# Antibody variants against a Myxococcales antibiotic biosynthesis monooxygenase

Target, the antibiotic biosynthesis monooxygenase of a Myxococcales bacterium (residues unprefixed): MSTTNHHVQVIARLQVQPDKVEPMLDLMTRLSESSKAAPGNVRFDVLQCDGDPTAFVTHETWANAAAADAHMGSGYVGQALAALGTMLAAEPAIVRYTQIA

Starting Fv (heavy chain H:, light chain L:, each numbered sequentially): VH: QVQLQQSGAELVRPGTSVKISCKASGYTDDYPKIGWVKQRPGHGLEWIGDIDLDSGETNYNEKFKGKATLTADTSSSTAYMQLSSLTSEDSAVYFCATEDIFTSYWGQGTTLTVSS VL: DIQMTQSSSSFSVSLGDRTTITCKASEDILGFVAWFQQKPGNAPRLLISGFFSLATGVPSRFSGSGSGKDYTLSITSLQTEDVATYYCQQLRDYPLTFGGGTKLEIK

Backbone model:
Amino acid sequence: MSTTNHHVQVIARLQVQPDKVEPMLDLMTRLSESSKAAPGNVRFDVLQCDGDPTAFVTHETWANAAAADAHMGSGYVGQALAALGTMLAAEPAIVRYTQIA
Amino acid sequence: QVQLQQSGAELVRPGTSVKISCKASGYTDDYPKIGWVKQRPGHGLEWIGDIDLDSGETNYNEKFKGKATLTADTSSSTAYMQLSSLTSEDSAVYFCATEDIFTSYWGQGTTLTVSS
Amino acid sequence: DIQMTQSSSSFSVSLGDRTTITCKASEDILGFVAWFQQKPGNAPRLLISGFFSLATGVPSRFSGSGSGKDYTLSITSLQTEDVATYYCQQLRDYPLTFGGGTKLEIK
């Protein structure tokens, strides 16, 4: 079937230390702004877990793998991840998906 | 692609100061931080500190506070490191490098010799 | 400060062998580690960046792995051009400390 299934879906799972929730909100807002302006971005949503304010998820849609790769290798993502070094409580998990439904 | 070009080798006397430059060229908008690294013969790499070329904000390894002073000229994309009160312990090769989680571009190194 | 320890300062390997270089952090660094290769007279070269990403232009026989405090650089099928000193660096928190280095030599 013809689809937009060459779109790349990315989910990042991020857990911050309890005292880093407010800086995380600010960081994620800035990351979202840069990401939405990037070539090939279709979606960039940041979600905070209702039951755990330290847990965050991004849901990203990129037009193709090249756009997702360019985003991941960008300076603004690198700077965001560097800032996260002292904020994270656990190793970040960033995984690509294919939409099936 | 970023390229870093450092100033040339220095031969200086103890008690003096020296200023080493690191000029960034190419696509530098995404890599504003320049780190500085010391390497003495037979020793490993020591992180000295970094500077943001856009804001001038610095971070120093406590070991090098008072020894190293980092500055930047944003208009020329050039970072500087001044080393003061030089002793033979400061004789080393000094590198500048971009600092980023996913990339690291290095200058060619500047050899400093402090002769007694 | 986060200390990075490379327990082996040097060792000899045969061409074509698989070899590993280890680095231990004094604190959990959450995958915030980079690996560098340095040959005499040259600047260090990035091999493996944060979260075990292979740097541009680096052969796929190089890989990184680990978690928590324990990290490993792996070289499969060692080549003559791989003779060098290898450094780890933690990128989690200032100062961004390096390990002491591990020199690979050919038997």

All structures and binding effects described here are computed, not measured.

## Variant 1

Q: What does H:D100→K/H:I101→N, in CDR-H3, do to the starting design?

A: The pair is predicted to impair binding severely. Originally H:D100 rests against G78, and H:I101 against G78, L81 and A82, a nonpolar stretch of target helix. The variant cannot be placed reliably on the target. Reversing a charge and removing a hydrophobic side chain could each be responsible. The starting design remains the incumbent, the best so far.

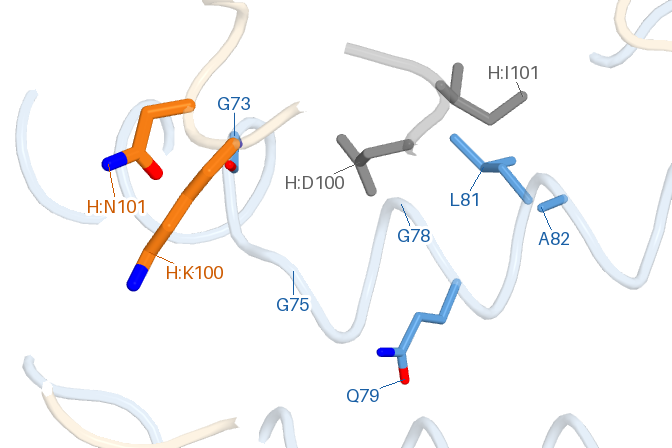
H:D100→K/H:I101→N laid onto the earlier pose near G78, Q79, L81 and A82, with old side chains gray, new ones orange and target residues blue. Throughout, dashed lines are the polar contacts of just the one model drawn; only those that persist from model to model count as bonds in the text.

## Variant 2

Q: What happens with H:I101→F?

A: Predicted affinity increases, and this becomes the incumbent. Phenylalanine meets the same G78, L81 and A82 as isoleucine. Glycine and alanine leave room on a helix surface, which a broad ring may cover more fully.

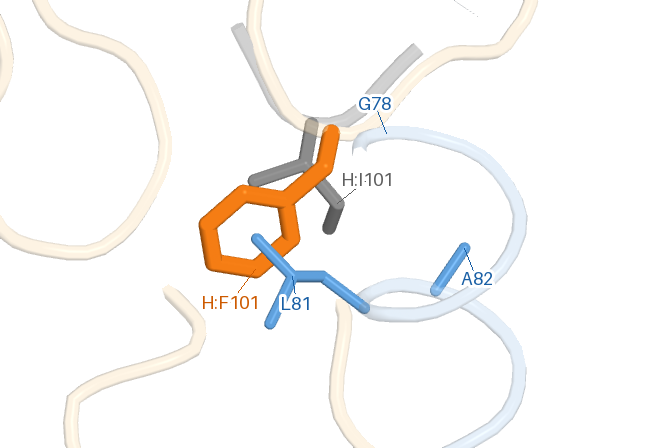
H:I101→F beside G78, L81 and A82.

## Variant 3

Q: How does L:L30→F, in CDR-L1, fare?

A: It is predicted to improve binding and is carried forward. Leucine lies along L88, A90 and E91 in a target loop, and phenylalanine reaches A89 as well. The wider nonpolar contact apparently outweighs losses elsewhere: H:D100 leaves G78, and L:R92 gives up its hydrogen bond to the L88 backbone.

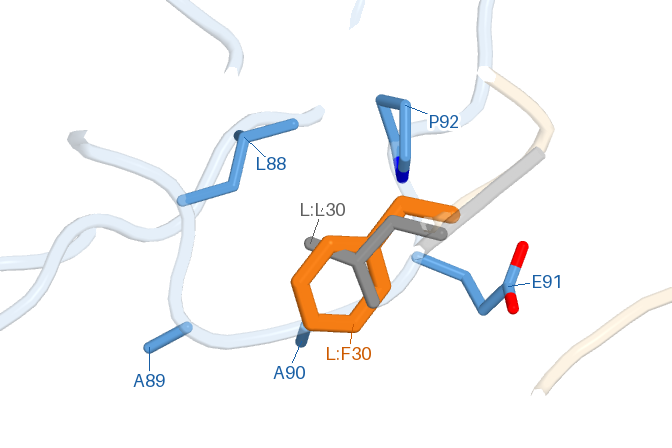
L:L30→F with target residues L88 through P92.

## Variant 4

Q: What follows from H:Y31→F, in CDR-H1?

A: Predicted affinity is essentially unchanged, so the incumbent stays. Tyrosine only grazes Q79, and phenylalanine makes no lasting contact. Neither the missing hydroxyl nor the loss of H:D30's backbone hydrogen bond to Q79 seems to matter much.

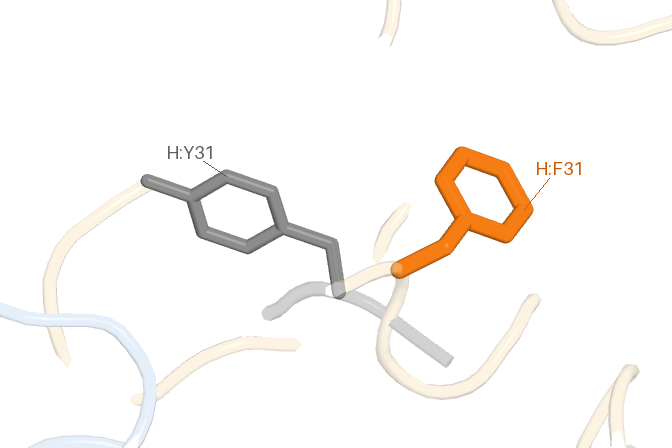
H:Y31→F, with no target residue close enough to draw.

## Variant 5

Q: What is the effect of L:F52→N, in CDR-L2?

A: Predicted affinity decreases, and the change is dropped. Neither side chain holds a steady contact with the target, so the effect is probably indirect. L:F51 loses I94, H:D30 loses G75, and L:R92 loses its hydrogen bond to the G85 backbone, while contacts appear at G73, T86 and P92. The ring may help position its loop.

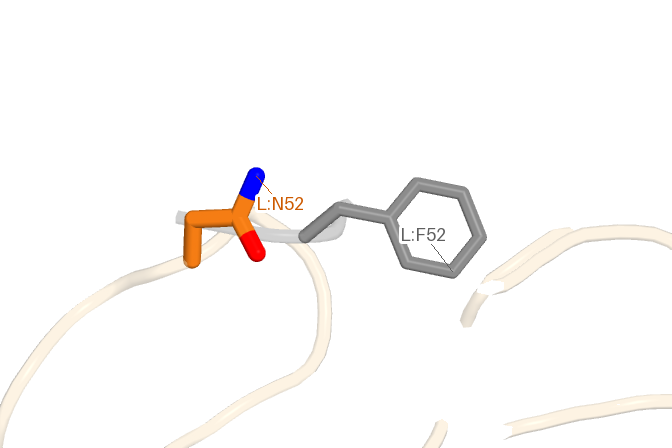
L:F52→N, with no target residue near enough to show.

## Variant 6

Q: How does the incumbent respond to L:F30→R?

A: Predicted affinity decreases sharply, and phenylalanine stays. Its contacts from L88 to E91 give way to a complex with no dependable pose. Arginine could in principle pair with E91, but its charged tip probably suits the leucine and alanines here poorly.

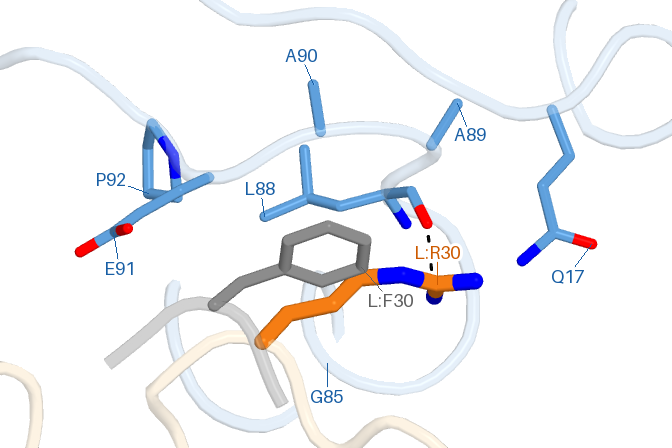
L:F30→R with Q17, G85 and L88 through P92.

## Variant 7

Q: What do H:Y31→F/L:F52→N do together?

A: The combination is predicted to impair binding and is set aside. Position H:31 still just brushes Q79, and L:52 stays off the target. H:D100 regains G78 and hydrogen-bonds to the Q79 backbone, and H:F101 forms a backbone hydrogen bond with G78, but the losses of variant 5 recur. Given variants 4 and 5, L:F52→N is the likelier cause.

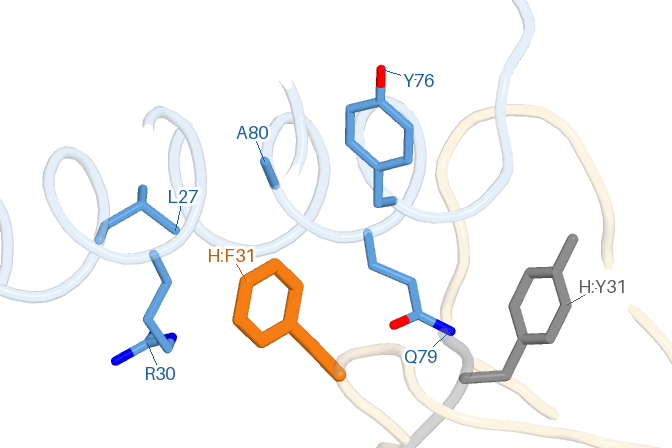
H:Y31→F, with the old binder laid onto the new pose, near L27, R30, Y76, Q79 and A80.

## Variant 8

Q: What about the reversion H:F101→I?

A: Predicted affinity holds about level, and the incumbent keeps phenylalanine. The ring touches G78 and L81, whereas isoleucine touches only L81, and L:F51 also loses I94. The advantage seen in variant 2 may depend on the rest of the binder, which now includes L:F30. The contacts do not explain the tie.

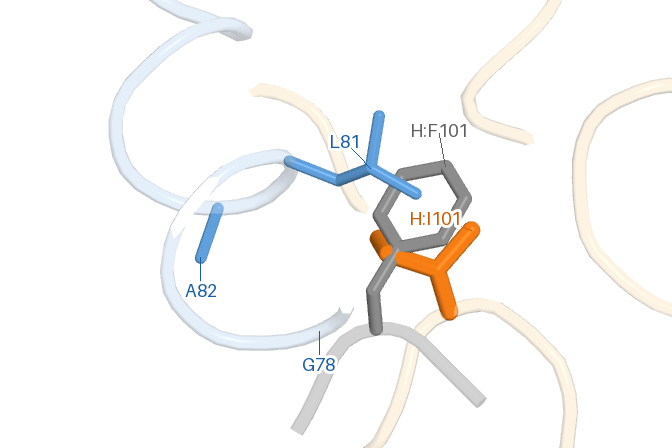
H:F101→I beside G78, L81 and A82.

## Variant 9

Q: What comes of L:D93→N, in CDR-L3?

A: No real shift in binding is predicted, and the change is not kept. Both side chains lie against T86, and L:R92 recovers its hydrogen bond to the L88 backbone. The two residues are similar in shape, and the negative charge appears dispensable.

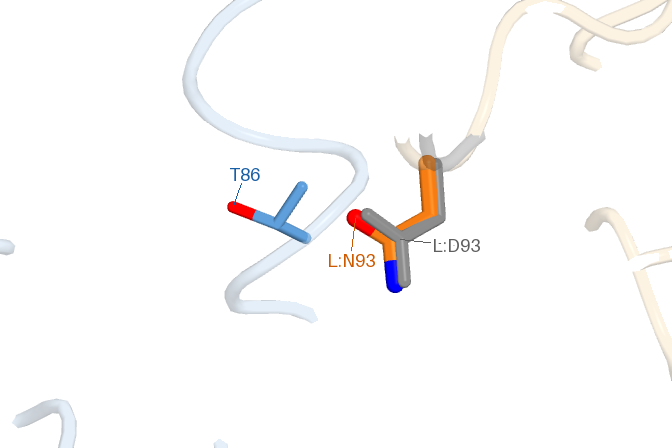
L:D93→N next to T86.

## Variant 10

Q: How does L:F30→H turn out?

A: Histidine is predicted to impair binding greatly and is rejected. Where phenylalanine covers L88 through E91, this variant finds no trustworthy pose. Aromaticity alone seems insufficient, perhaps because the smaller, polar ring is costly to bury against nonpolar residues.

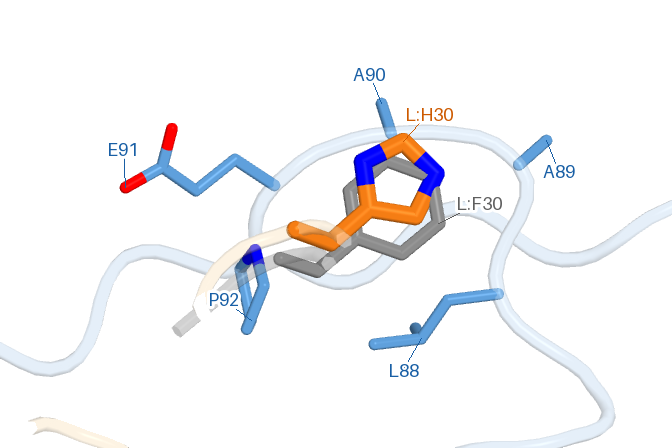
L:F30→H with target residues L88 through P92.

## Variant 11

Q: What does L:F51→R do in CDR-L2?

A: Predicted affinity decreases, leaving the incumbent in place. Phenylalanine spans L81 in the helix, P92 in the loop and I94 in a strand, while arginine retains only P92. A charged group plausibly fits this hydrophobic patch badly, and new H:F102 contacts with G73 and V77 do not compensate.

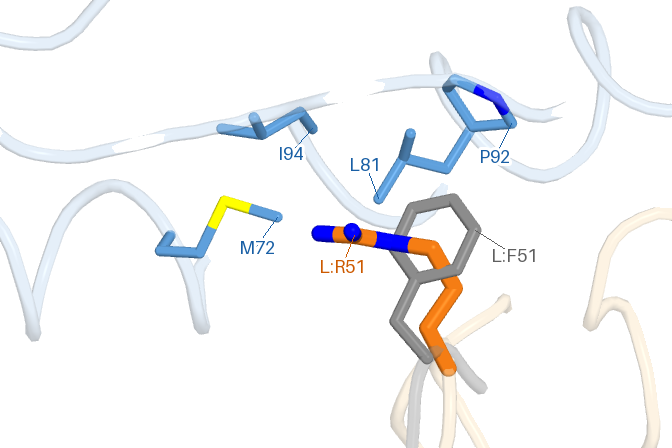
L:F51→R among M72, L81, P92 and I94.

## Variant 12

Q: What is the result of L:F30→V?

A: A large decrease in predicted affinity rules it out. Valine keeps A90 and E91 but misses L88 and A89. Elsewhere L:R92 regains its bond to L88, but H:F102 loses G78, L:F51 loses L81, and H:D30 loses its bond to Q79. With leucine, arginine and histidine also trailing phenylalanine, the site appears to need both reach and hydrophobicity.

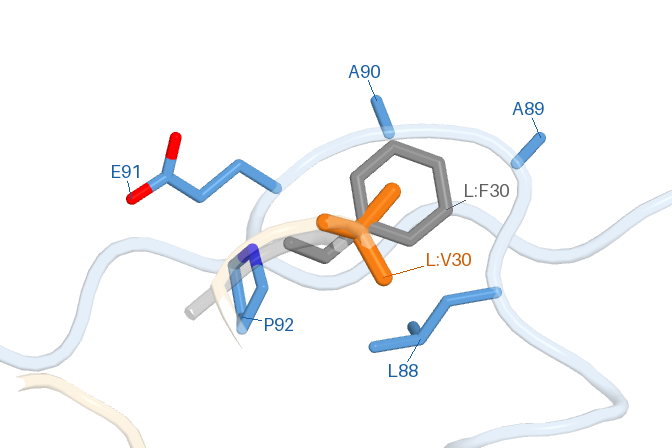
L:F30→V with target residues L88 through P92.

## Variant 13

Q: How does H:Y31→F/L:G31→K compare with the incumbent?

A: The pair is predicted to improve binding, and both changes enter the new incumbent. In CDR-L1, glycine scarcely reaches E91, whereas lysine lies against it and forms a salt bridge. Position H:31 remains marginal at Q79. The gains and losses elsewhere match those of variant 7, so they are unlikely to explain the improvement. Since H:Y31→F alone is neutral, the salt bridge is the probable source, although lysine is not tested by itself.

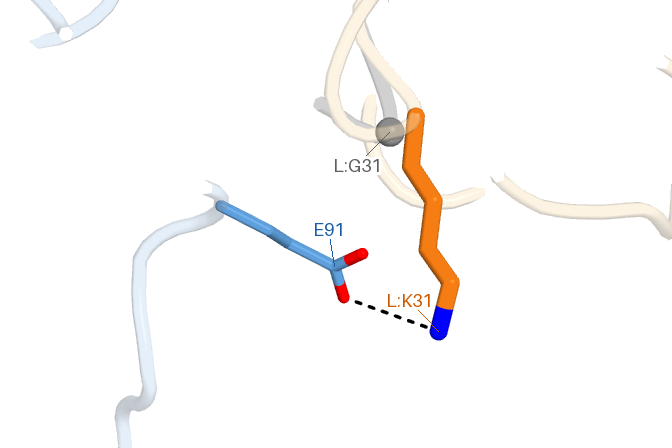
L:G31→K beside E91.

## Variant 14

Q: What happens with H:P32→Y, in CDR-H1?

A: Predicted affinity stays much the same, as does the incumbent. Proline and tyrosine both only skim Q79, so the added bulk finds little to hold. L:R92 gains contact with G85, L:D93 replaces L:Y94 at T86, and H:F101 loses its backbone bond with G78, with no evident net effect.

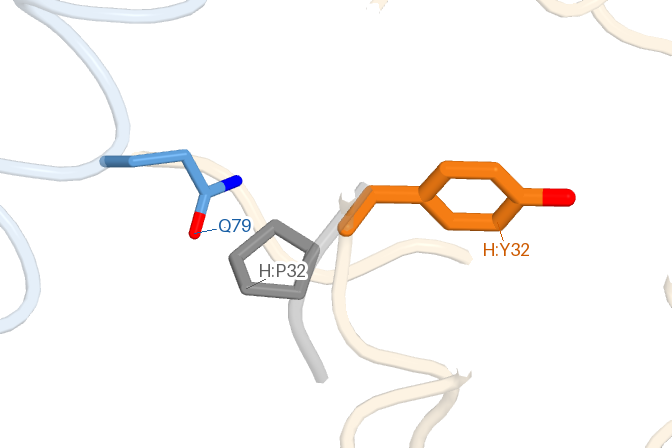
H:P32→Y near Q79.

## Variant 15

Q: What effect does L:R92→G have in CDR-L3?

A: It is predicted to impair binding, so arginine stays. Both residues make the same backbone-to-backbone hydrogen bond with T86, and the contacts leave the decline unexplained. Glycine may loosen the loop, or arginine's side-chain bonds to the G85 and L88 backbone, seen in some earlier designs, may still contribute intermittently.

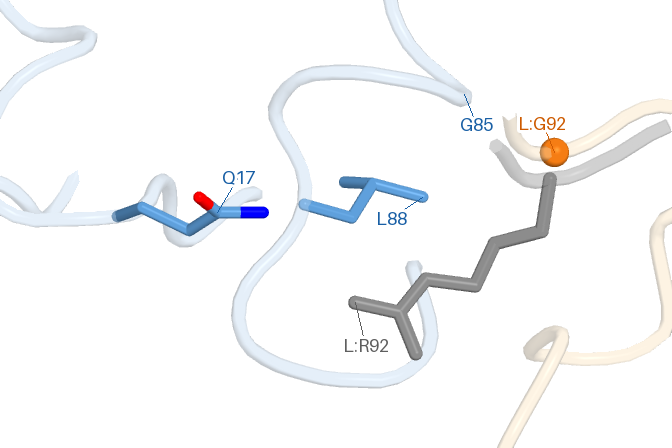
L:R92→G near Q17, G85 and L88.

## Variant 16

Q: How does L:F51→L perform?

A: Predicted binding is comparable, and the incumbent stands. Leucine preserves the L81 contact that phenylalanine makes in this design. H:F102 gains G73, while H:D100 and H:F101 lose their hydrogen bonds and H:D100 leaves G78. Taken with variant 11, this suggests that L:51 needs hydrophobicity more than a ring.

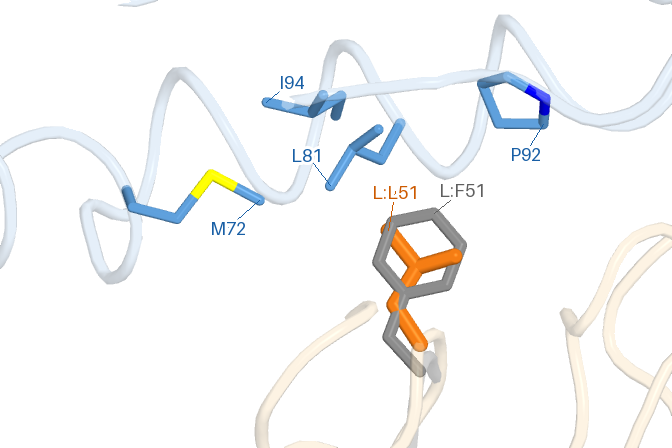
L:F51→L among M72, L81, P92 and I94.

## Variant 17

Q: What results from H:F31→E/L:F32→V?

A: Predicted affinity decreases steeply, and neither change is kept. In CDR-L1, phenylalanine sits against G85, L88 and P92, while valine hardly reaches G85 and L88 and misses P92. Position H:31 stays peripheral. H:F101 gains A82, but hydrogen bonds from H:D100 to Q79 and L:R92 to T86 disappear. Losing the L:32 ring is the more plausible cause, though the new glutamate cannot be excluded.

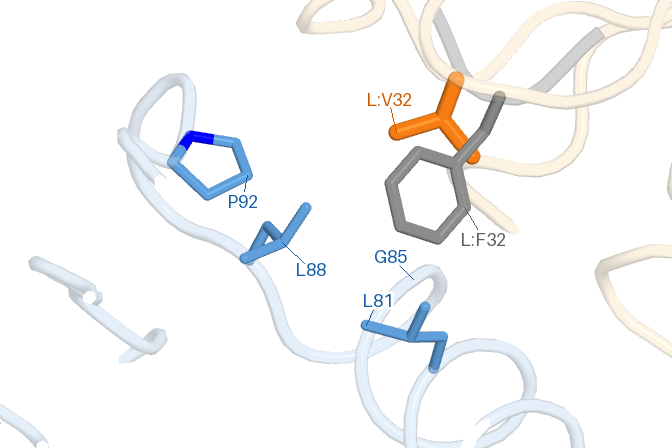
L:F32→V with L81, G85, L88 and P92.

## Variant 18

Q: What does H:F101→M do?

A: Methionine is predicted to impair binding and is not adopted. It keeps the G78 backbone bond, touches G78 and L81, and even adds A82, but H:D100 loses its bond to Q79. That loss is tolerated in variant 16, so it is an incomplete explanation. Flexible methionine may cost more to fix in place than phenylalanine or isoleucine.

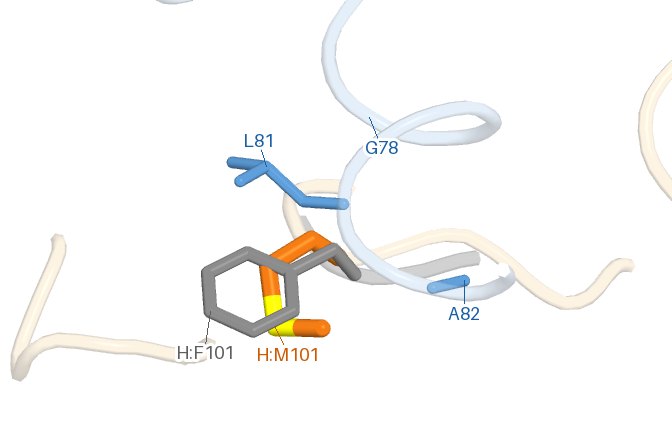
H:F101→M beside G78, L81 and A82.

## The resulting design

The best design overall is variant 13, carrying H:Y31→F/H:I101→F/L:L30→F/L:G31→K. Its predicted affinity is far above that of the starting design, and its interface is modelled with confidence.

Final sequence: VH: QVQLQQSGAELVRPGTSVKISCKASGYTDDFPKIGWVKQRPGHGLEWIGDIDLDSGETNYNEKFKGKATLTADTSSSTAYMQLSSLTSEDSAVYFCATEDFFTSYWGQGTTLTVSS VL: DIQMTQSSSSFSVSLGDRTTITCKASEDIFKFVAWFQQKPGNAPRLLISGFFSLATGVPSRFSGSGSGKDYTLSITSLQTEDVATYYCQQLRDYPLTFGGGTKLEIK

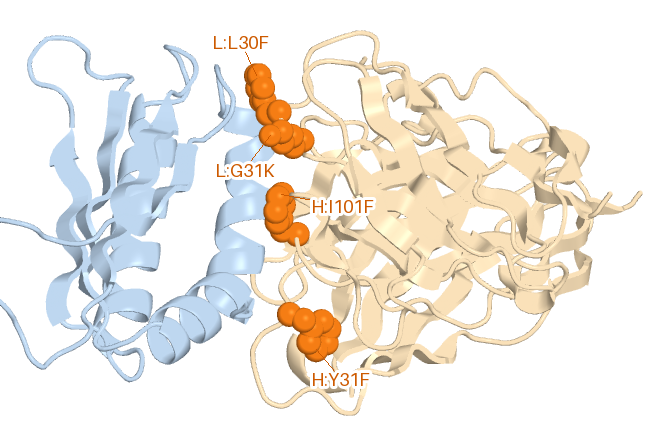
The whole final complex, with the target pale blue, the binder pale orange and side chains that differ from the start as orange spheres.

## What this target wants

The predictions favor hydrophobic cover for the helical surface around G78, L81 and G85 and the loop from L88 to P92. On the helix, H:101 suits phenylalanine, with isoleucine comparable in one background. H:F102, never varied, covers M72, V77, G78 and L81, and L:51 accepts phenylalanine or leucine against L81. On the loop, L:30 favors phenylalanine, and L:32 probably needs its ring too.

Positive charge appears useful at L:31, where lysine pairs with E91, yet unfavorable next door at L:30. H:D100, H:F101 and L:R92 hydrogen-bond to the target backbone at Q79, G78 and T86, respectively, and L:Y94 rests against T86. Positions H:31, H:32 and L:93 tolerate the single changes tried.

The predictions argue against charged, polar or short side chains at L:30, arginine at L:51, methionine at H:101, and the pairs H:D100→K/H:I101→N and H:F31→E/L:F32→V. They also favor keeping L:F52 and L:R92, whose side chains seem to matter more than their contacts suggest.